The target is FMN-dependent NADH-azoreductase from Eubacteriales.

Target sequence: MNANTVKEECSSDRKLLLVFFGSPHKNGTSAKLLTAFLEPFYGNAEIRIINAYEQNIAPCLGCNLCASEQTCSQRDFDELDLLIRRADAIVVATPVYNLGFPAPLKAIIDRTQRYYAARFSLGISKPIEKHKTAVLLVTCGSPASEDADVLYRQLKRVFSVTNTALKGMAVWADTDALGGHSTFANARKAAQDLALAILCEMCYHKM

Starting binder sequence: MVYFDEDDNEEESEEERELKRLFIRMLRALLEKIEKVRENGGSGGKTEEKLEKLYKAIRALIAWYPEMRRRLRQR

This is the structural model for those sequences.
């Protein structure tokens, strides 16, 4: 074995897939859909999963410091800021709670206000320079999936200030239905098709 | 307007779109094989060995695609 050859191959950059997981249930329907999405990435990308219910990210204080400086008055977001800047792709996996994101995930989303302020108050055209793509994986108990469209529209606006193109969503609806997981097969296929699209996009953006 | 996408505004050629479709089709086939191995296999070492080979094929495709796309764009 040649140590120099192994070093060169092992030193190649791996792409980062950043996951925001918004469910309080580590083994629920959102987790199951995310697991299916992640299948083609294992061993092929670095996967960082941010569990919103475990991160203890405080809500935005509305203090407006980010309108005067590229910073936040709260330090708890610093690691997420670095991850967002480094990520090659983002996936958000979440249930729908009252036509919205669960509160801990919404708190994280609201902290992207610093990028909005950098662009529109500080005049910085690209607060996040690295372009990336994203998808949304949504679960809801009812058969109607129209609530997922509300989440998608909100997220698309959020990603516009993080240089992130939201490419689509997969919805696992009717998860409360009698018969268990009879609707999962279609949702799994949709999530995996999105995963393949994300893989393709990640190949355009080498380090 | 498209300031957030790419600095280059060049459209993909038909050859690039065909390469992308081929790449996606090959990845989908590998994913389907992974699912079949997981459905048919137990927790044995042979199942893990088959999965490892399929993941290696995915990695090879991921390395192959950007190189081929790069060659098409240099023409």
């Amino acid at each position: 074995m040649n140590a120099n050859t192994v070093k060169e191959e092992c030193s190649s950059d791996r792409k980062l897939l950043l996951v925001f997981f918004g469910s309080p249930h580590k083994n629920g329907t959102s987790a199951k859909l995310l697991t299916a999405f992640l299948e083609p990435f294992y061993g092929n990308a670095e996967i960082r999963i941010i569990n919103a219910y475990e991160q203890n990210i405080a809500p935005c204080l509305g203090c407006n410091l980010c309108a005067s400086e590229q910073t936040c008055s709260q330090r708890d977001f610093d690691e997420l800021d670095l991850l967002i800047r480094r990520a090659d792709a983002i996936v958000v996996a979440t249930p729908v709670y009252n036509l919205g994101f669960p509160a801990p995930l919404k708190a994280i989303i609201d902290r992207t206000q610093r990028y909005y302020a950098a662009r529109f108050s500080l005049g910085i055209s690209k607060p996040i320079e690295k372009h990336k793509t994203a998808v949304l994986l949504v679960t809801c108990g009812s058969p109607a999936s129209e609530d997922a469209d509300v989440l998608y529209r909100q997220l698309k606006r959020v990603f516009s200030v993080t240089n992130t193109a939201l490419k689509g969503m997969a919805v696992w609806a009717d998860t409360d239905a009698l018969g268990g997981h009879s609707t999962f097969a279609n949702a799994r296929k949709a999530a995996q098709d999105l995963a393949l699209a994300i893989l393709c996009e990640m190949c355009y953006h080498k380090m | 307007m498209v300031y957030f996408d790419e600095d280059d505004n060049e459209e993909e050629s038909e050859e690039e779109r065909e390469l992308k479709r081929l790449f996606i089709r090959m990845l989908r086939a590998l994913l389907e094989k992974i699912e079949k191995v997981r459905e048919n296999g137990g927790s044995g070492g042979k199942t893990e060995e088959k999965l490892e080979k399929l993941y290696k094929a995915i990695r090879a495709l991921i390395a192959w695609y950007p190189e081929m796309r790069r060659r098409l764009r240099q023409r």

All structures and binding outcomes here are computed, so experiments might show something different.

Problem: R28L puts a leucine in place of an arginine in the binder's first helix. How does it compare with the starting design?

Solution: The predicted effect is strongly negative. Binder Arg28 forms a salt bridge with target Asp193 and lies against target Leu196, though it also sits near the like charge of target Lys189. The variant cannot be placed reliably on the target. Leucine has no charge to offer the aspartate, which suggests that the salt bridge outweighs any repulsion from the lysine. The starting design remains the running best.

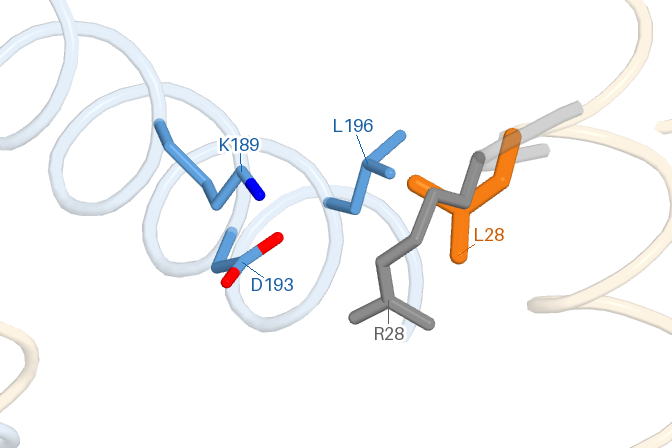
R28L, with the old side chain in gray, the new one in orange, and target Lys189, Asp193 and Leu196 in blue. Dashes in these pictures mark polar contacts in a single prediction; the text counts only contacts that most of the models share.

Problem: What does I24Y, also in the first helix, do to binding?

Solution: It is predicted to diminish binding. Binder Ile24 rests on target Leu196 and Cys200, a nonpolar patch spanning one helical turn. With tyrosine, the model finds no dependable binding arrangement. A large ring with a polar tip may fit this patch less well than a compact aliphatic chain. Isoleucine stays.

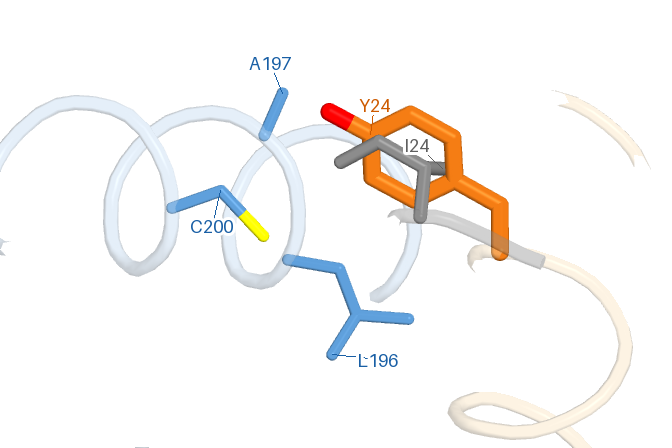
I24Y beside target Leu196, Ala197 and Cys200.

Problem: I24F+R70I changes one residue in each binder helix. How does the pair fare?

Solution: The variant is less likely to bind, by the model, and is set aside. Binder Arg70 has no lasting contact to lose, whereas Ile24 touches target Leu196 and Cys200. The new contacts are unknown because the variant's placement is uncertain. Aromatic bulk at position 24 would explain both this round and the previous one, although R70I may contribute.

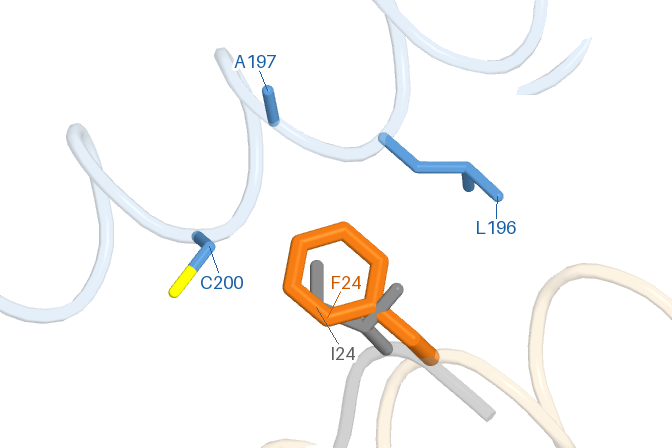
I24F with target Leu196, Ala197 and Cys200.

Problem: R73A shortens a side chain near the end of the binder's second helix. What follows?

Solution: The replacement is expected to enhance affinity greatly. Binder Arg73 makes no consistent contact, and Ala73 only grazes target Tyr204, so contacts alone do not explain the gain. Alanine may stabilize the helix or ease charge repulsion in this arginine-rich stretch. R73A is carried forward in the new running best.

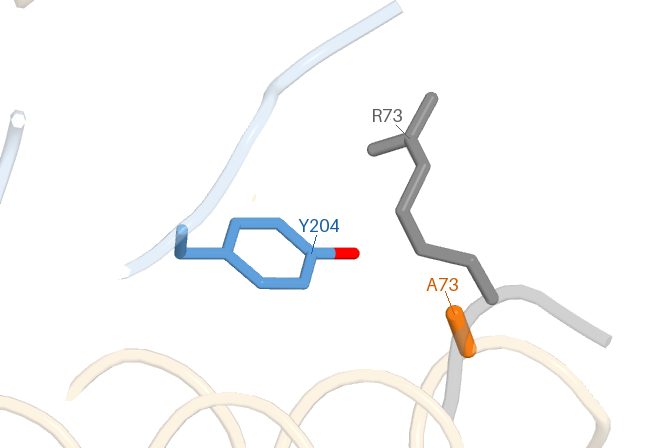
R73A near target Tyr204.

Problem: I24V+L27I exchanges two aliphatic residues in the first helix for close relatives. What is the effect?

Solution: Together they are predicted to diminish binding sharply. Binder Val24 still touches target Leu196 but no longer reaches Cys200, while binder Ile27 meets Leu196 as the leucine did. The binder shifts, bringing its Arg59 against target Asn44 but separating its Phe23, Ile34 and Tyr65 from target Cys203, Glu39 and Tyr204, respectively. Side-chain length and branching here probably set how both helices sit, though the two replacements cannot be judged apart. Neither is kept.

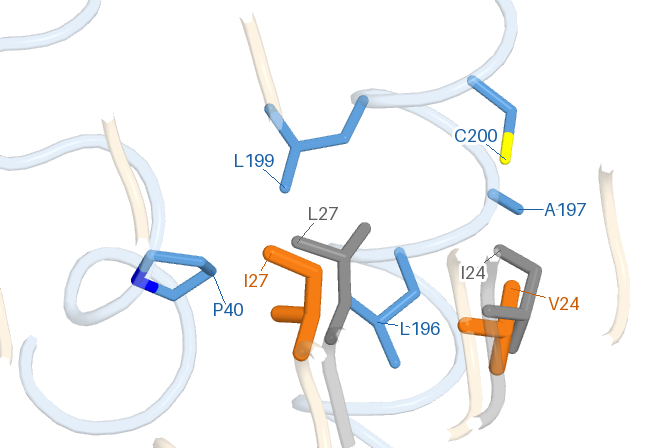
I24V+L27I among target Pro40, Leu196, Ala197, Leu199 and Cys200.

Problem: Y65F removes a hydroxyl from a ring in the second helix. How does the design respond?

Solution: The predicted effect is negative. In the running best, binder Tyr65 lies against target Cys200 and Tyr204. Phe65 keeps both and adds target Cys203, and binder Lys20 also reaches target Tyr204. These added contacts do not account for the loss. The hydroxyl may have a polar role, since Tyr65 hydrogen-bonds to target Tyr204 in the starting design, but that bond is not seen in the running best. Tyrosine stays.

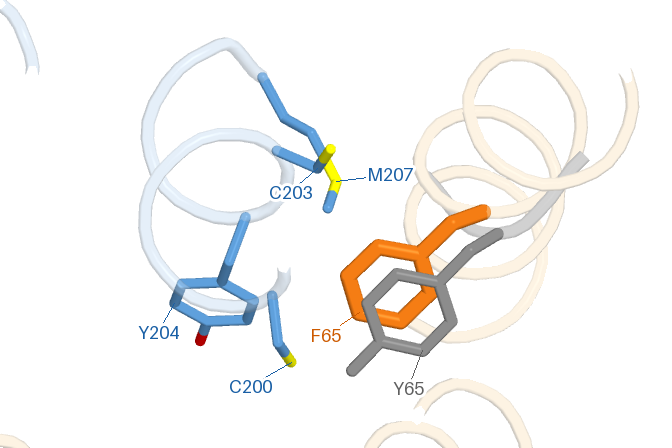
Y65F with target Cys200, Cys203, Tyr204 and Met207.

Problem: E35N trades an acid in the first helix for a shorter, neutral amide. What happens?

Solution: It is predicted to boost binding. Binder Glu35 only brushes target Arg188 in the running best, whereas Asn35 settles against it and hydrogen-bonds to target Gln192. The binder's own Glu39 gains a salt bridge to target Arg188, while binder Ile24 loses touch with target Leu196. The amide seems to suit this polar site, perhaps leaving the arginine free to pair with a different acid. E35N joins R73A in the running best.

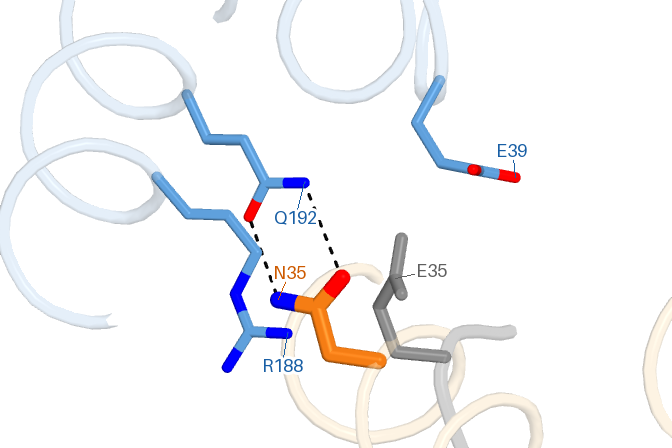
E35N with target Glu39, Arg188 and Gln192.

Problem: V2A+F4I makes two side chains smaller in the binder's N-terminal strand. How does that affect binding?

Solution: Predicted binding is about unchanged. Binder Val2 touches target Ala190, and binder Phe4 touches target Lys167 and Leu194. Neither Ala2 nor Ile4 holds a contact, although binder Ile24 regains target Leu196. The packing of these strand side chains therefore appears dispensable. The running best stays as it is.

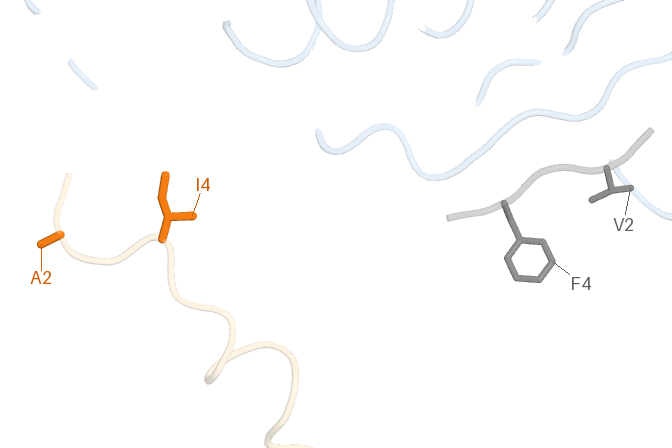
V2A+F4I, with the old binder laid onto the new pose.

Problem: F23Y+R28Q adds a hydroxyl and removes a charge in the first helix. What is the result?

Solution: By the model, this variant is far less likely to bind. Binder Phe23 sits against target Cys200 and Cys203, while binder Arg28 pairs with target Asp193 and leans on Leu196. No trustworthy bound structure emerges after the change. Losing the salt bridge would fit the R28L result too, but a hydroxyl beside the cysteines could also be costly. Both replacements are dropped.

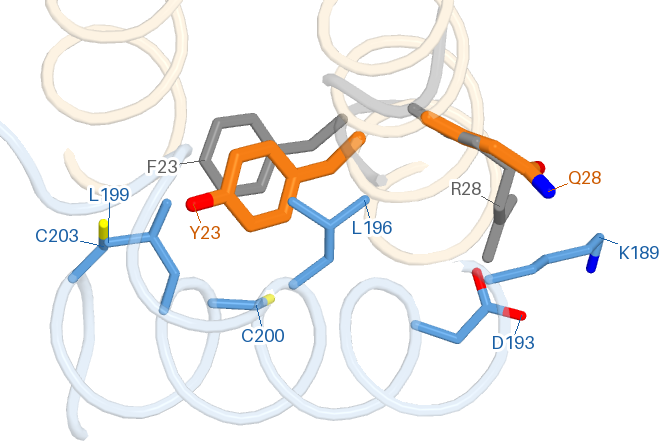
F23Y+R28Q laid onto the earlier design's pose, with target Lys189, Asp193, Leu196, Leu199, Cys200 and Cys203.

Problem: Y55W+I62V enlarges one side chain in the second helix and trims another. How does it compare with the running best?

Solution: The pair is expected to reduce affinity substantially. Binder Tyr55 hydrogen-bonds to target Glu39, whereas Trp55 lies against target Glu39 and Pro40 without that bond. Binder Val62 retains the isoleucine's contacts with target Asn44, Leu199 and Cys203. Elsewhere, binder Leu31 and Ile34 part from target Glu39, and binder Asp5 loses its backbone hydrogen bond to target Lys167. The disturbance around target Glu39 points toward the bulky tryptophan, though this round does not isolate it. The pair is not kept.

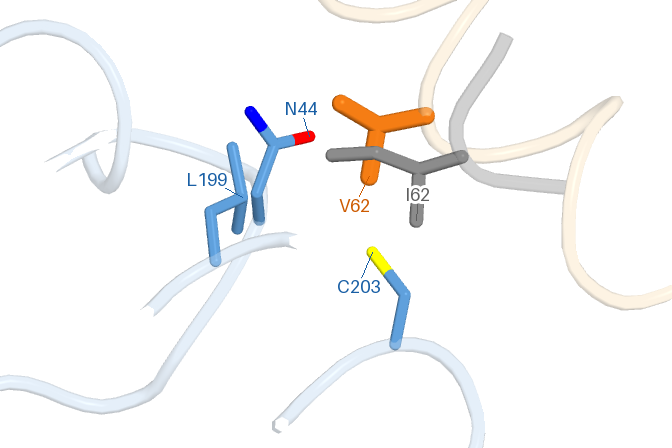
I62V with target Asn44, Leu199 and Cys203.

Problem: R69K exchanges one positive residue for another in the second helix. What does the model predict?

Solution: Binding is predicted to diminish. Both Arg69 and Lys69 of the binder touch target Tyr204, so the contacts offer no clear explanation. Lysine's compact charged tip may lie less favorably against an aromatic ring than arginine's flat guanidinium group. The running best is unchanged.

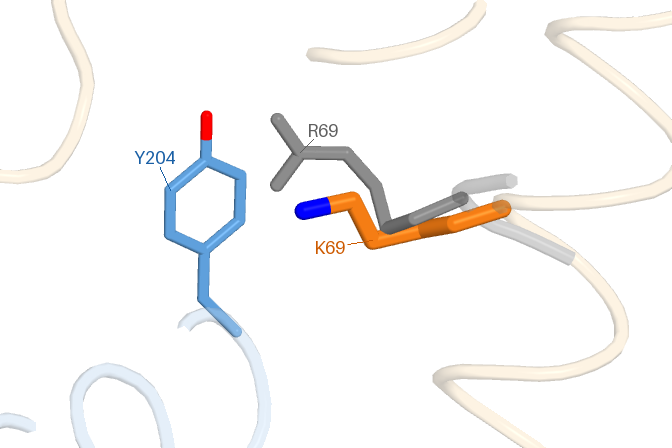
R69K beside target Tyr204.

Problem: I62V+R69M shortens one side chain in the second helix and makes another neutral. How does this combination fare?

Solution: Its predicted effect is positive. Binder Val62 keeps target Asn44, Leu199 and Cys203 as partners, and binder Met69 keeps target Tyr204. Binder Arg59 and Tyr65 gain contacts with target Gly43 and Cys203, respectively, while binder Ile34 loses target Glu39. Methionine's flexible, sulfur-containing chain often suits aromatic rings, but neither replacement is tested alone, so the credit belongs to the pair. Valine's presence here also adds to the suspicion that tryptophan drives the loss in Y55W+I62V. Both I62V and R69M enter the running best.

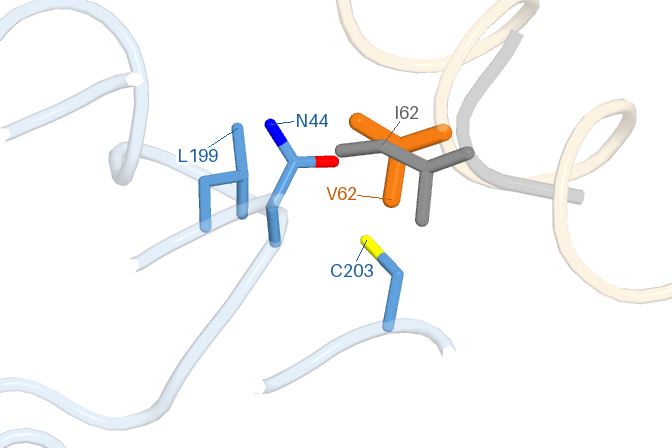
I62V alongside target Asn44, Leu199 and Cys203.

Problem: V2L+D7S alters the binder's N-terminal strand and the loop after it. What comes of this round?

Solution: The predicted effect is roughly neutral. Binder Val2 makes only glancing contact with target Leu194, and Leu2 has no regular partner. Neither aspartate nor serine at binder position 7 engages the target consistently. Both positions seem peripheral, and the replacements are not carried forward.

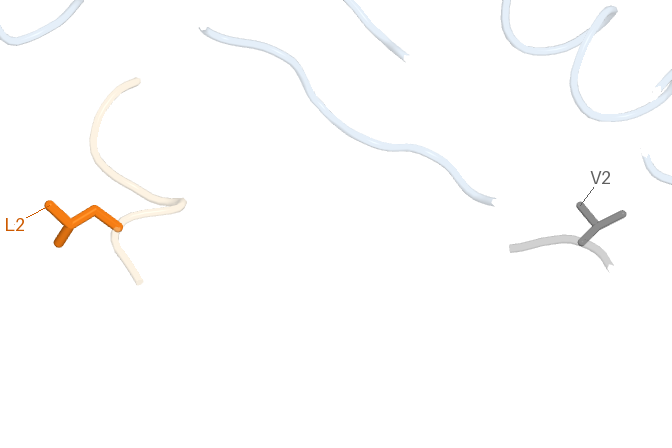
V2L, with the old binder superimposed on the new pose.

Problem: I24L moves a side-chain branch in the first helix without changing the residue's size. What is the outcome?

Solution: The variant is about as likely to bind, by the model. Binder Ile24 touches target Cys200 in the running best, and Leu24 touches both Cys200 and Leu196. The added contact brings no evident benefit, but the tolerance for leucine fits a site that prefers a medium-sized aliphatic chain. Isoleucine is retained.

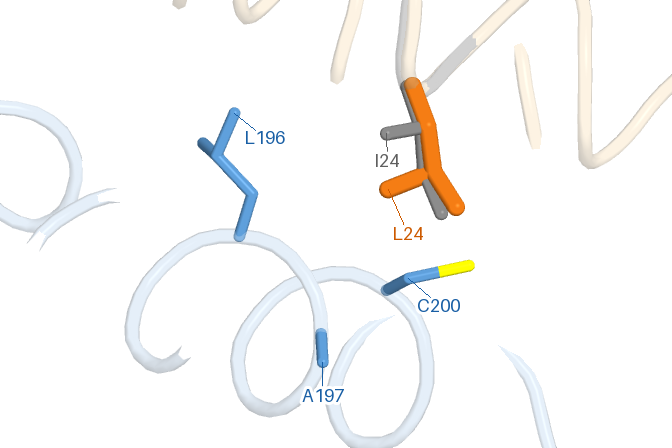
I24L with target Leu196, Ala197 and Cys200.

Problem: E12L puts a nonpolar residue in the acidic loop before the binder's first helix. What does it do?

Solution: Affinity is expected to stay about the same. Binder Glu12 has no stable partner on the target, while Leu12 rests against target Lys206. A contact between a loop and the target's tail may be too exposed or mobile to add much. The replacement is not adopted.

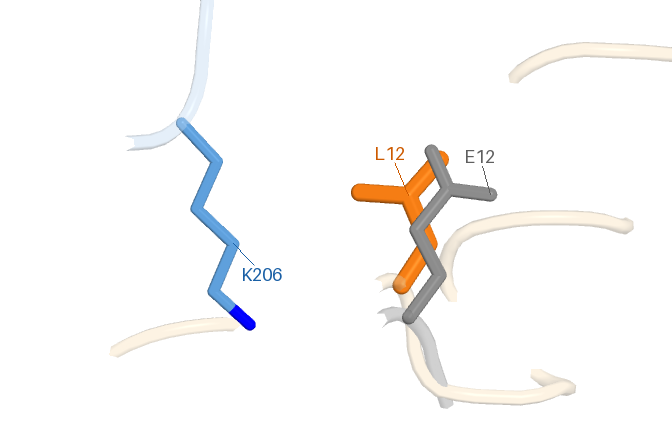
E12L near target Lys206.

The overall best design carries E35N+I62V+R69M+R73A and is, by the model, far more likely to bind than the starting design, with a confidently predicted interface.

Final binder sequence: MVYFDEDDNEEESEEERELKRLFIRMLRALLEKINKVRENGGSGGKTEEKLEKLYKAIRALVAWYPEMMRRLAQR

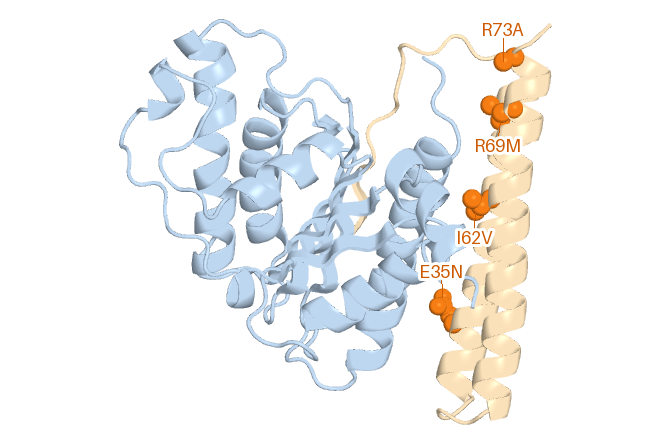
The final complex, with the target in pale blue, the binder in pale orange and the side chains that differ from the start as orange spheres.

The predictions favor a binder whose two helices cover target Leu196, Leu199, Cys200, Cys203 and Tyr204 with closely fitting, largely nonpolar side chains. The first helix supplies Phe23, isoleucine or leucine at position 24, Leu27 and Leu31. The second supplies Tyr65, Pro66 and the pairing of Val62 with Met69, and does much better with alanine than arginine at position 73.

Around this core, the predictions favor matched polar partners. Binder Arg28 pairs with target Asp193, binder Asn35 with target Gln192, and binder Glu39 with target Arg188, while binder Arg38 and Tyr55 both engage target Glu39. The replacements tried at binder positions 2, 4, 7 and 12 make little predicted difference.

The model disfavors removing the charge at binder position 28, placing an aromatic ring at 24, dropping the hydroxyl at 65 and using lysine at 69. It also strongly disfavors I24V+L27I, F23Y+R28Q and Y55W+I62V, although those warnings apply to the pairs as tested.